# Side chains at the interface of a minibinder and retinol binding protein 1a

The target is retinol binding protein 1a: MSPVDMNGYWKMTSNENFDEYMEALDVNVVIRKIASYLILDKEIVQNGDHLYIKTLTTFRNYDMEFDVGKEFEEDLVGVDDRKCMTTVNWEEDKLVCVQKGEKEGRGWTQWVKGDELHVEMRVCGVVCKQVFKRQVFD

The starting minibinder is: QHLKKMTKRQIKQLFRRERAEFKRLLANTSSLLNRELYTRVIEVLKKMLKYMKEVDVPEDQEFYLNQ

All structures and changes in binding described here are computed predictions, not measurements.

## The binder's second helix

The first design carries p.Met52Ile, and the mutant honestly looks like a step backward for predicted binding. In the parent, meaning the best design so far, Met52 sits in the binder's second helix and rests against Val30 and Ile34 of a target helix. With isoleucine, the binder cannot be placed reliably on the target, so there are no new contacts to compare. A shorter, branched side chain may lack methionine's reach. Met52 stays.

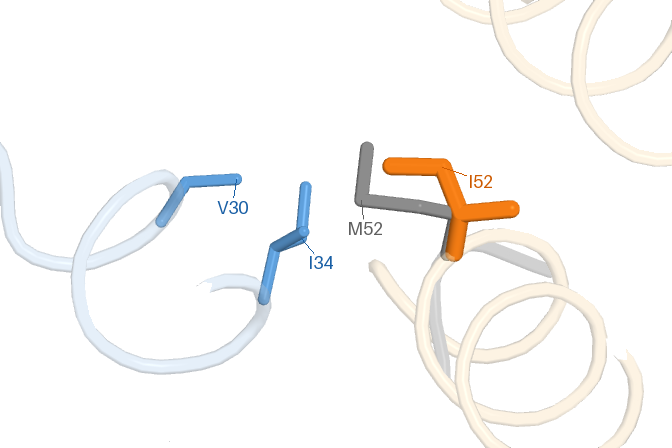
Close-up of p.Met52Ile, with the old side chain in gray, the new one in orange, and target residues Val30 and Ile34 in blue. In every panel, a dashed line is a polar contact in that particular model; only those that persist from model to model count as bonds in the text.

Introduced into the same helix, p.Leu45Phe is predicted to be a neutral change for binding. Both side chains lie against the target's loop residues Thr58 and Phe59. The binder shifts, bringing its Asn66 against target Gly78, while its Met48 leaves target Leu38 and its Tyr51 leaves target Ile34. The ring seems to be accommodated without net benefit, and the parent keeps leucine.

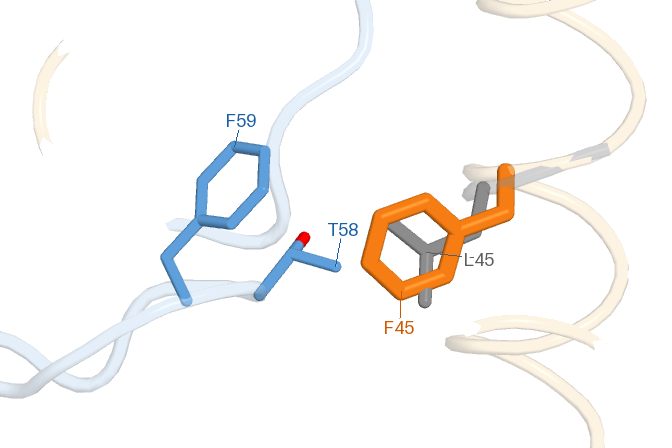
The p.Leu45Phe mutation beside target Thr58 and Phe59.

## The ends of the binder chain

The p.His2Ile mutation renders the binder neither more nor less potent at binding the target in the prediction. His2, in the binder's N-terminal loop, contacts target Val77 and Gly78, whereas isoleucine only grazes target Arg60. This suggests that the histidine's contacts contribute little. The parent is unchanged.

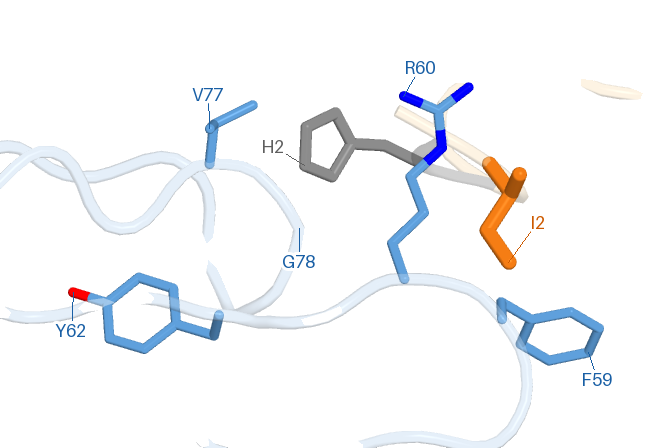
The p.His2Ile mutation with target Phe59, Arg60, Tyr62, Val77 and Gly78.

Near the other end of the chain, the p.Tyr64Gln mutant looks like a wash for computed binding. Tyr64, in the binder's second strand, makes only glancing contact with target Asn28 and Ile31, and glutamine still brushes Ile31. Elsewhere, binder Leu37 gains a contact with target Ile39. The ring appears to do little at the interface, but replacing it brings no advantage, so Tyr64 remains.

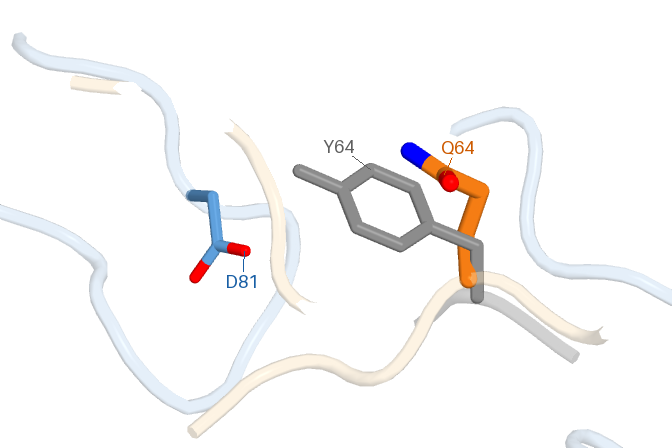
The p.Tyr64Gln mutation, shown with target Asp81.

## Along the face of the second helix

Introduced into the starting binder, p.Val41Tyr is a large improvement for predicted binding. Binder Val41 sits against target Ile39 and Thr58. Tyrosine keeps both partners and also reaches target Thr57, packing against it and forming a hydrogen bond to its backbone. The binder shifts as well, and its Asn66 meets target Gly78. The gain plausibly comes from pairing a broad ring, which covers more surface than valine, with a polar group able to bond to the target's main chain. This design becomes the parent.

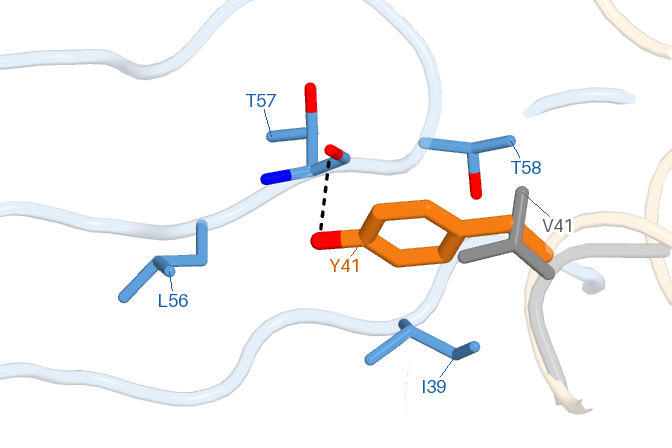
The p.Val41Tyr mutation among target Ile39, Leu56, Thr57 and Thr58.

On this new parent, p.Met48Tyr is predicted to render the binder far less potent at binding the target. Binder Met48 nestles among target Ile34, Tyr37, Leu38 and Phe59, where the target's helix and a loop come together. The mutant yields no trustworthy bound structure. A likely reading is that flexible methionine can follow the shape of this hydrophobic patch, while a rigid ring with a polar tip cannot. Methionine is retained.

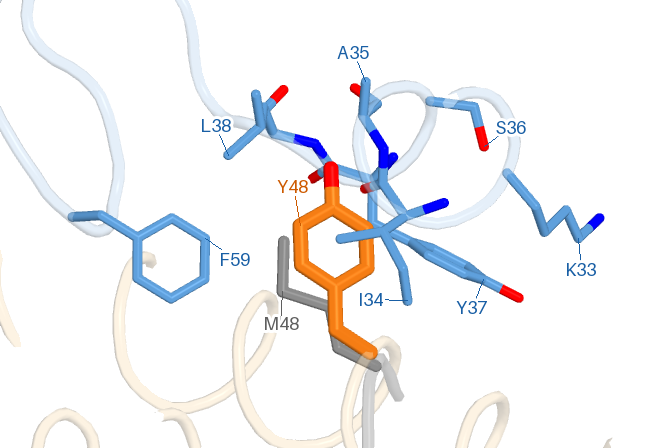
The p.Met48Tyr mutant laid onto the parent's pose, with target residues including Ile34, Tyr37, Leu38 and Phe59.

Honestly, the p.Leu33Asp mutant looks like a long step backward in modelled binding. In the parent, binder Leu33 leans on two aromatic target residues, Tyr9 and Phe137. With aspartate, the binder's position on the target becomes uncertain. Burying a carboxylate against aromatic rings generally costs favorable contacts with water, which may explain the loss. The parent keeps Leu33.

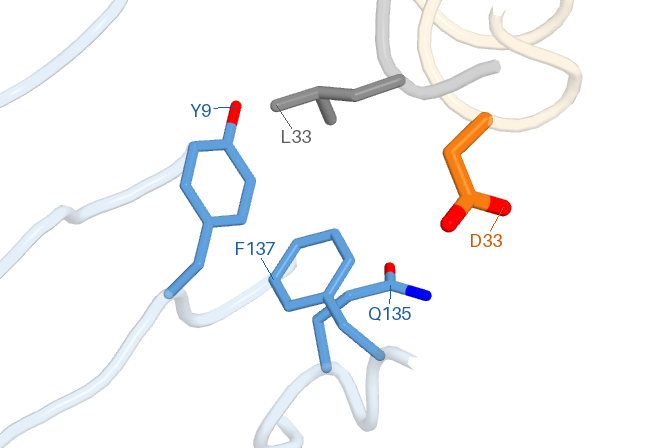
The p.Leu33Asp mutation near target Tyr9, Gln135 and Phe137.

## The binder's C-terminal tail

Introduced at the binder's C terminus, p.Gln67Leu is a major improvement for predicted binding. The parent's Gln67 only skims target Val77. Leucine instead settles among target Ile31, Ile34, Ala35, Leu38 and Phe59, and the backbones of binder Leu67 and Asn66 both form hydrogen bonds to target Arg60. Binder Phe63 gives up its contact with target Ile31. The nonpolar side chain appears to anchor the tail in a hydrophobic pocket, which may in turn position the main chain for bonding. Leu67 is carried forward alongside Tyr41.

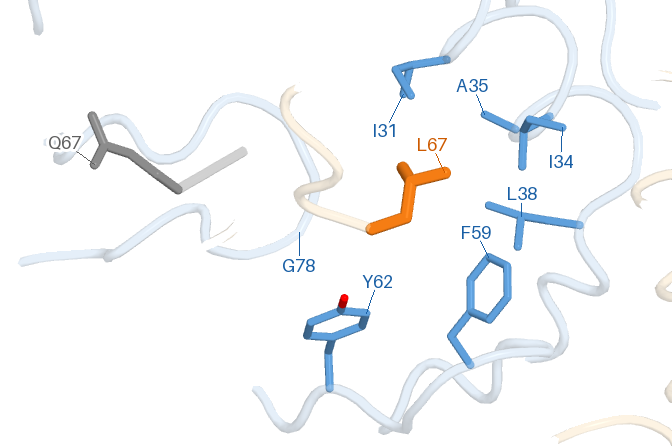
The p.Gln67Leu mutation, with the parent laid onto the mutant's pose, among target Ile31, Ile34, Ala35, Leu38, Phe59, Tyr62 and Gly78.

## The second helix across the target's strands, helix and loops

The p.Leu37Val mutation renders the binder less potent in its computed binding. Binder Leu37 lightly touches Tyr9, Asp41 and Leu56 on the target's strands, and valine reaches only Tyr9. Binder Val44 also loses contact with target Tyr37. Such faint contacts explain the result only in part, and valine's weaker tendency to form a helix may contribute. Leucine stays.

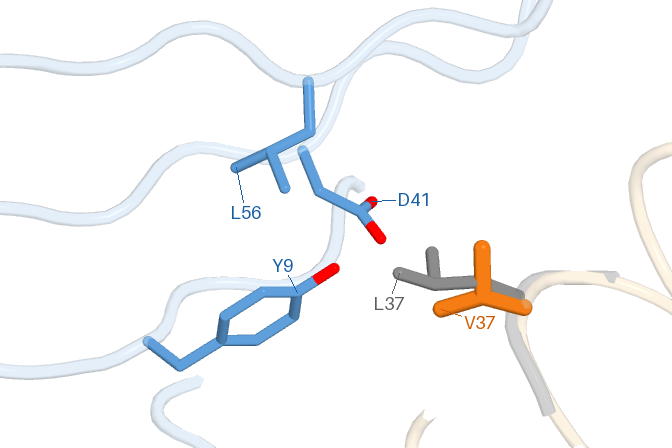
The p.Leu37Val mutation facing target Tyr9, Asp41 and Leu56.

The p.Tyr51Trp mutant looks like a big step backward for predicted affinity. Binder Tyr51 lies along the target helix, against Val30, Lys33 and Ile34, and tryptophan keeps the first two but loses Ile34. The effects spread: binder Met52 parts from target Val30, binder Leu67 parts from target Leu38, and the backbone of binder Asn66 no longer bonds to target Arg60. The bulkier ring may disturb the fit of both its helical neighbor and the tail. Tyr51 is kept.

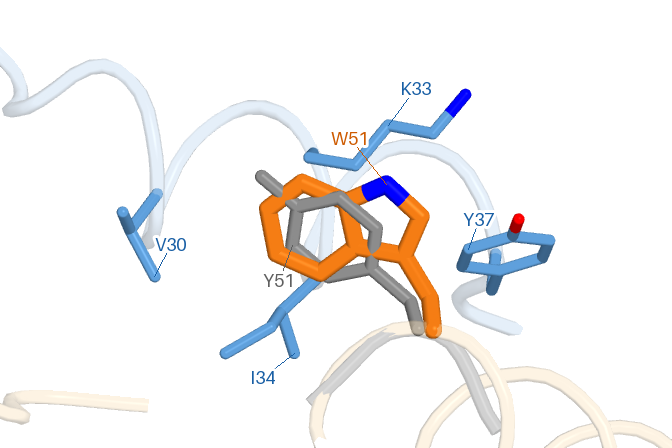
The p.Tyr51Trp mutation alongside target Val30, Lys33, Ile34 and Tyr37.

Introduced again, now into the parent containing Leu67, p.Met48Tyr is a severe setback for modelled binding. Methionine still contacts target Ile34, Tyr37, Leu38 and Phe59, and the tyrosine mutant again has no dependable placement. The added tail contacts apparently cannot compensate for a poor fit at this position, so Met48 remains.

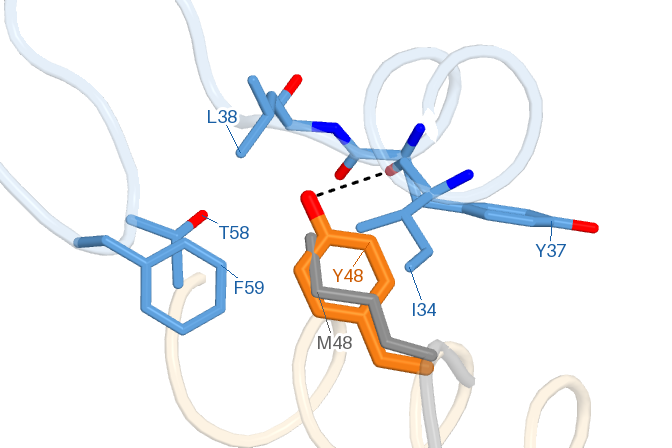
The p.Met48Tyr mutation with target Ile34, Tyr37, Leu38, Thr58 and Phe59.

The charge reversal p.Arg40Glu is expected to render the binder less potent at binding the target. Binder Arg40 forms a salt bridge with target Asp41 and lies against target Ile39 and Lys11, despite the lysine's like charge. Glutamate keeps only the Ile39 contact. Binder Glu36 also loses its salt bridge to target Lys11, and binder Leu33 and Leu45 lose target Tyr9 and Thr58, respectively. Relieving the repulsion seems to be worth less than the interactions given up, and the parent retains arginine.

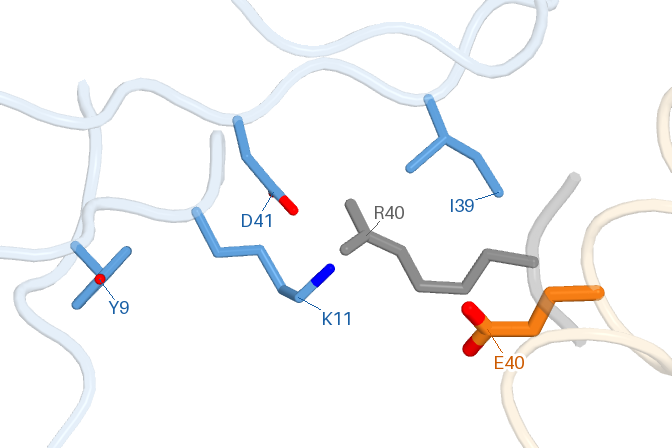
The p.Arg40Glu mutation near target Tyr9, Lys11, Ile39 and Asp41.

The p.Val44Ser mutant honestly looks like an improvement in predicted binding. Binder Val44 packs against target Tyr37, Ile39 and Thr58. Serine keeps the Ile39 contact and makes hydrogen bonds to the backbone of Tyr37 and to Thr58. Binder Tyr51 loses target Ile34 and binder Leu67 loses target Leu38, but the new bonds seem to outweigh this. A site occupied by a nonpolar residue can still offer polar partners to a small hydroxyl side chain. Ser44 joins Tyr41 and Leu67 in the parent.

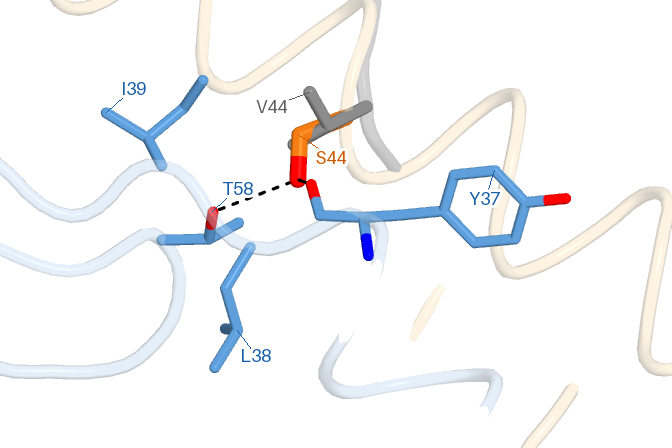
The p.Val44Ser mutation among target Tyr37, Leu38, Ile39 and Thr58.

Introduced one residue along, p.Leu45Ala is a large setback for computed binding. Leu45 contacts target Thr58 in this parent, and the alanine mutant gives no convincing arrangement of the complex. Since phenylalanine is tolerated here in the starting binder, the position probably needs hydrophobic bulk, either to meet the target or to support the binder's own fold. Leucine is retained.

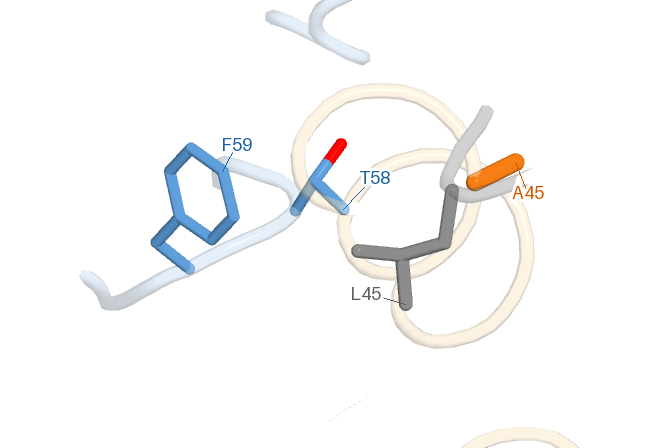
The p.Leu45Ala mutant laid onto the parent's pose, beside target Thr58 and Phe59.

The p.Leu37Met mutation leaves the binder's predicted potency about where it is. Binder Leu37 now brushes target Tyr9, Ile39, Asp41 and Leu56, while methionine brushes only Tyr9. Binder Leu45 gains target Phe59, and binder Leu33 loses target Tyr9. Methionine and valine thus keep the same faint contact yet fare differently, which suggests that side-chain length or suitability for a helix matters more here than direct contact. The parent stays as it is.

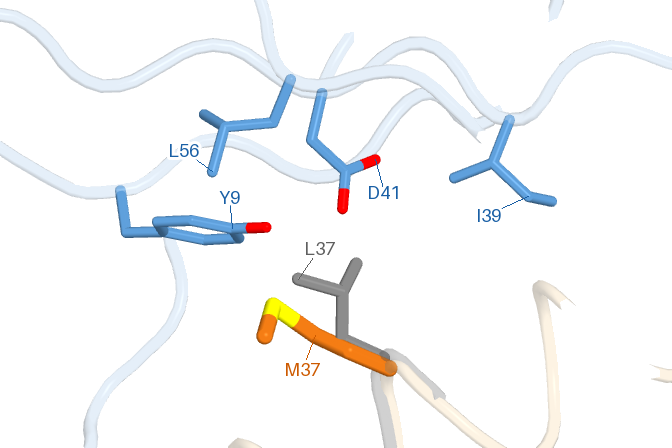
The p.Leu37Met mutation facing target Tyr9, Ile39, Asp41 and Leu56.

The p.Arg40Met mutant looks like a step backward in expected affinity. Methionine preserves arginine's packing against target Ile39, but loses the contact with target Lys11 and the salt bridge to target Asp41. Binder Leu45 picks up target Phe59. With both a neutral and an acidic replacement falling short, the salt bridge is a likely reason to favor Arg40, which is kept.

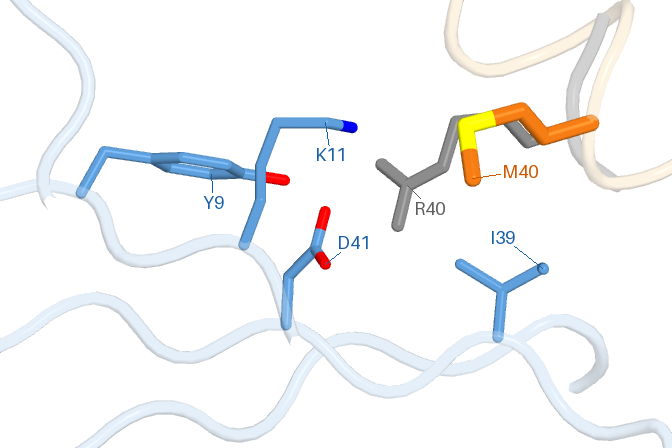
The p.Arg40Met mutation with target Tyr9, Lys11, Ile39 and Asp41.

## The binder's second strand

Introduced into this strand, p.Phe63Tyr is a neutral change for predicted binding. Binder Phe63 rests on target Val30, and tyrosine keeps that contact while extending to Asn28 in a target loop. The extra hydroxyl appears to fit without adding much, and the mutation is not carried forward.

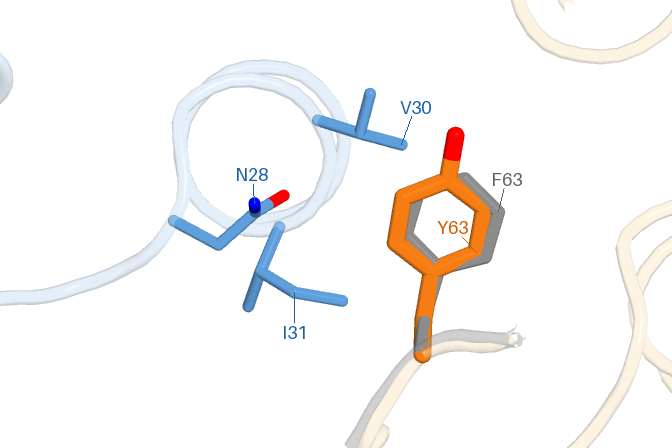
The p.Phe63Tyr mutation beside target Asn28, Val30 and Ile31.

## The interface as a whole

The best design combines p.Val41Tyr, p.Val44Ser and p.Gln67Leu. It is predicted to bind far better than the starting minibinder, and its interface is modelled with confidence.

Its sequence is: QHLKKMTKRQIKQLFRRERAEFKRLLANTSSLLNRELYTRYIESLKKMLKYMKEVDVPEDQEFYLNL

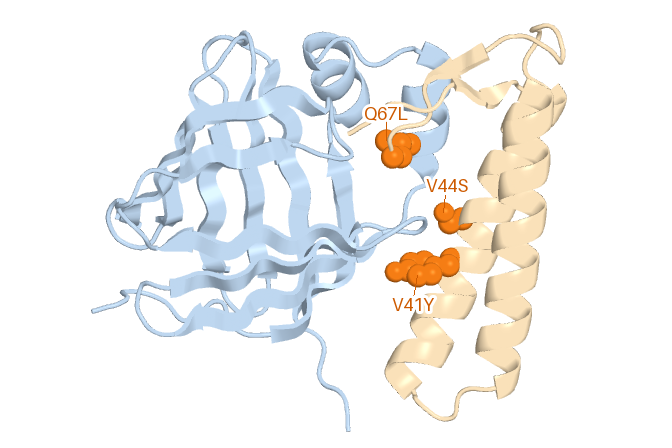
The whole final complex, with the target in pale blue, the binder in pale orange, and side chains that differ from the start as orange spheres.

The predictions favor a binder that covers the hydrophobic surface around target Ile34 and Phe59 from both a helix and a tail. That calls for flexible methionines at binder positions 48 and 52, a sizeable nonpolar residue at 45, and tyrosine over tryptophan at 51. Leucine at 67 completes the cover, with the tail's backbone bonding to target Arg60 and Tyr62.

Polar groups are favored where they have specific partners. Binder Tyr41 bonds to the backbone of target Thr57, binder Ser44 bonds to target Thr58 and the backbone of target Tyr37, and binder Arg40 pairs with target Asp41. Further along the helix, leucine at 33 suits the target's Tyr9 and Phe137, and either leucine or methionine serves at binder position 37. The mutations tried at binder positions 2, 63 and 64 make little difference.

The predictions argue most strongly against tyrosine at binder position 48, tryptophan at 51, alanine at 45 and aspartate at 33. They also disfavor the β-branched residues valine at 37 and isoleucine at 52, and giving up the salt bridge made by Arg40.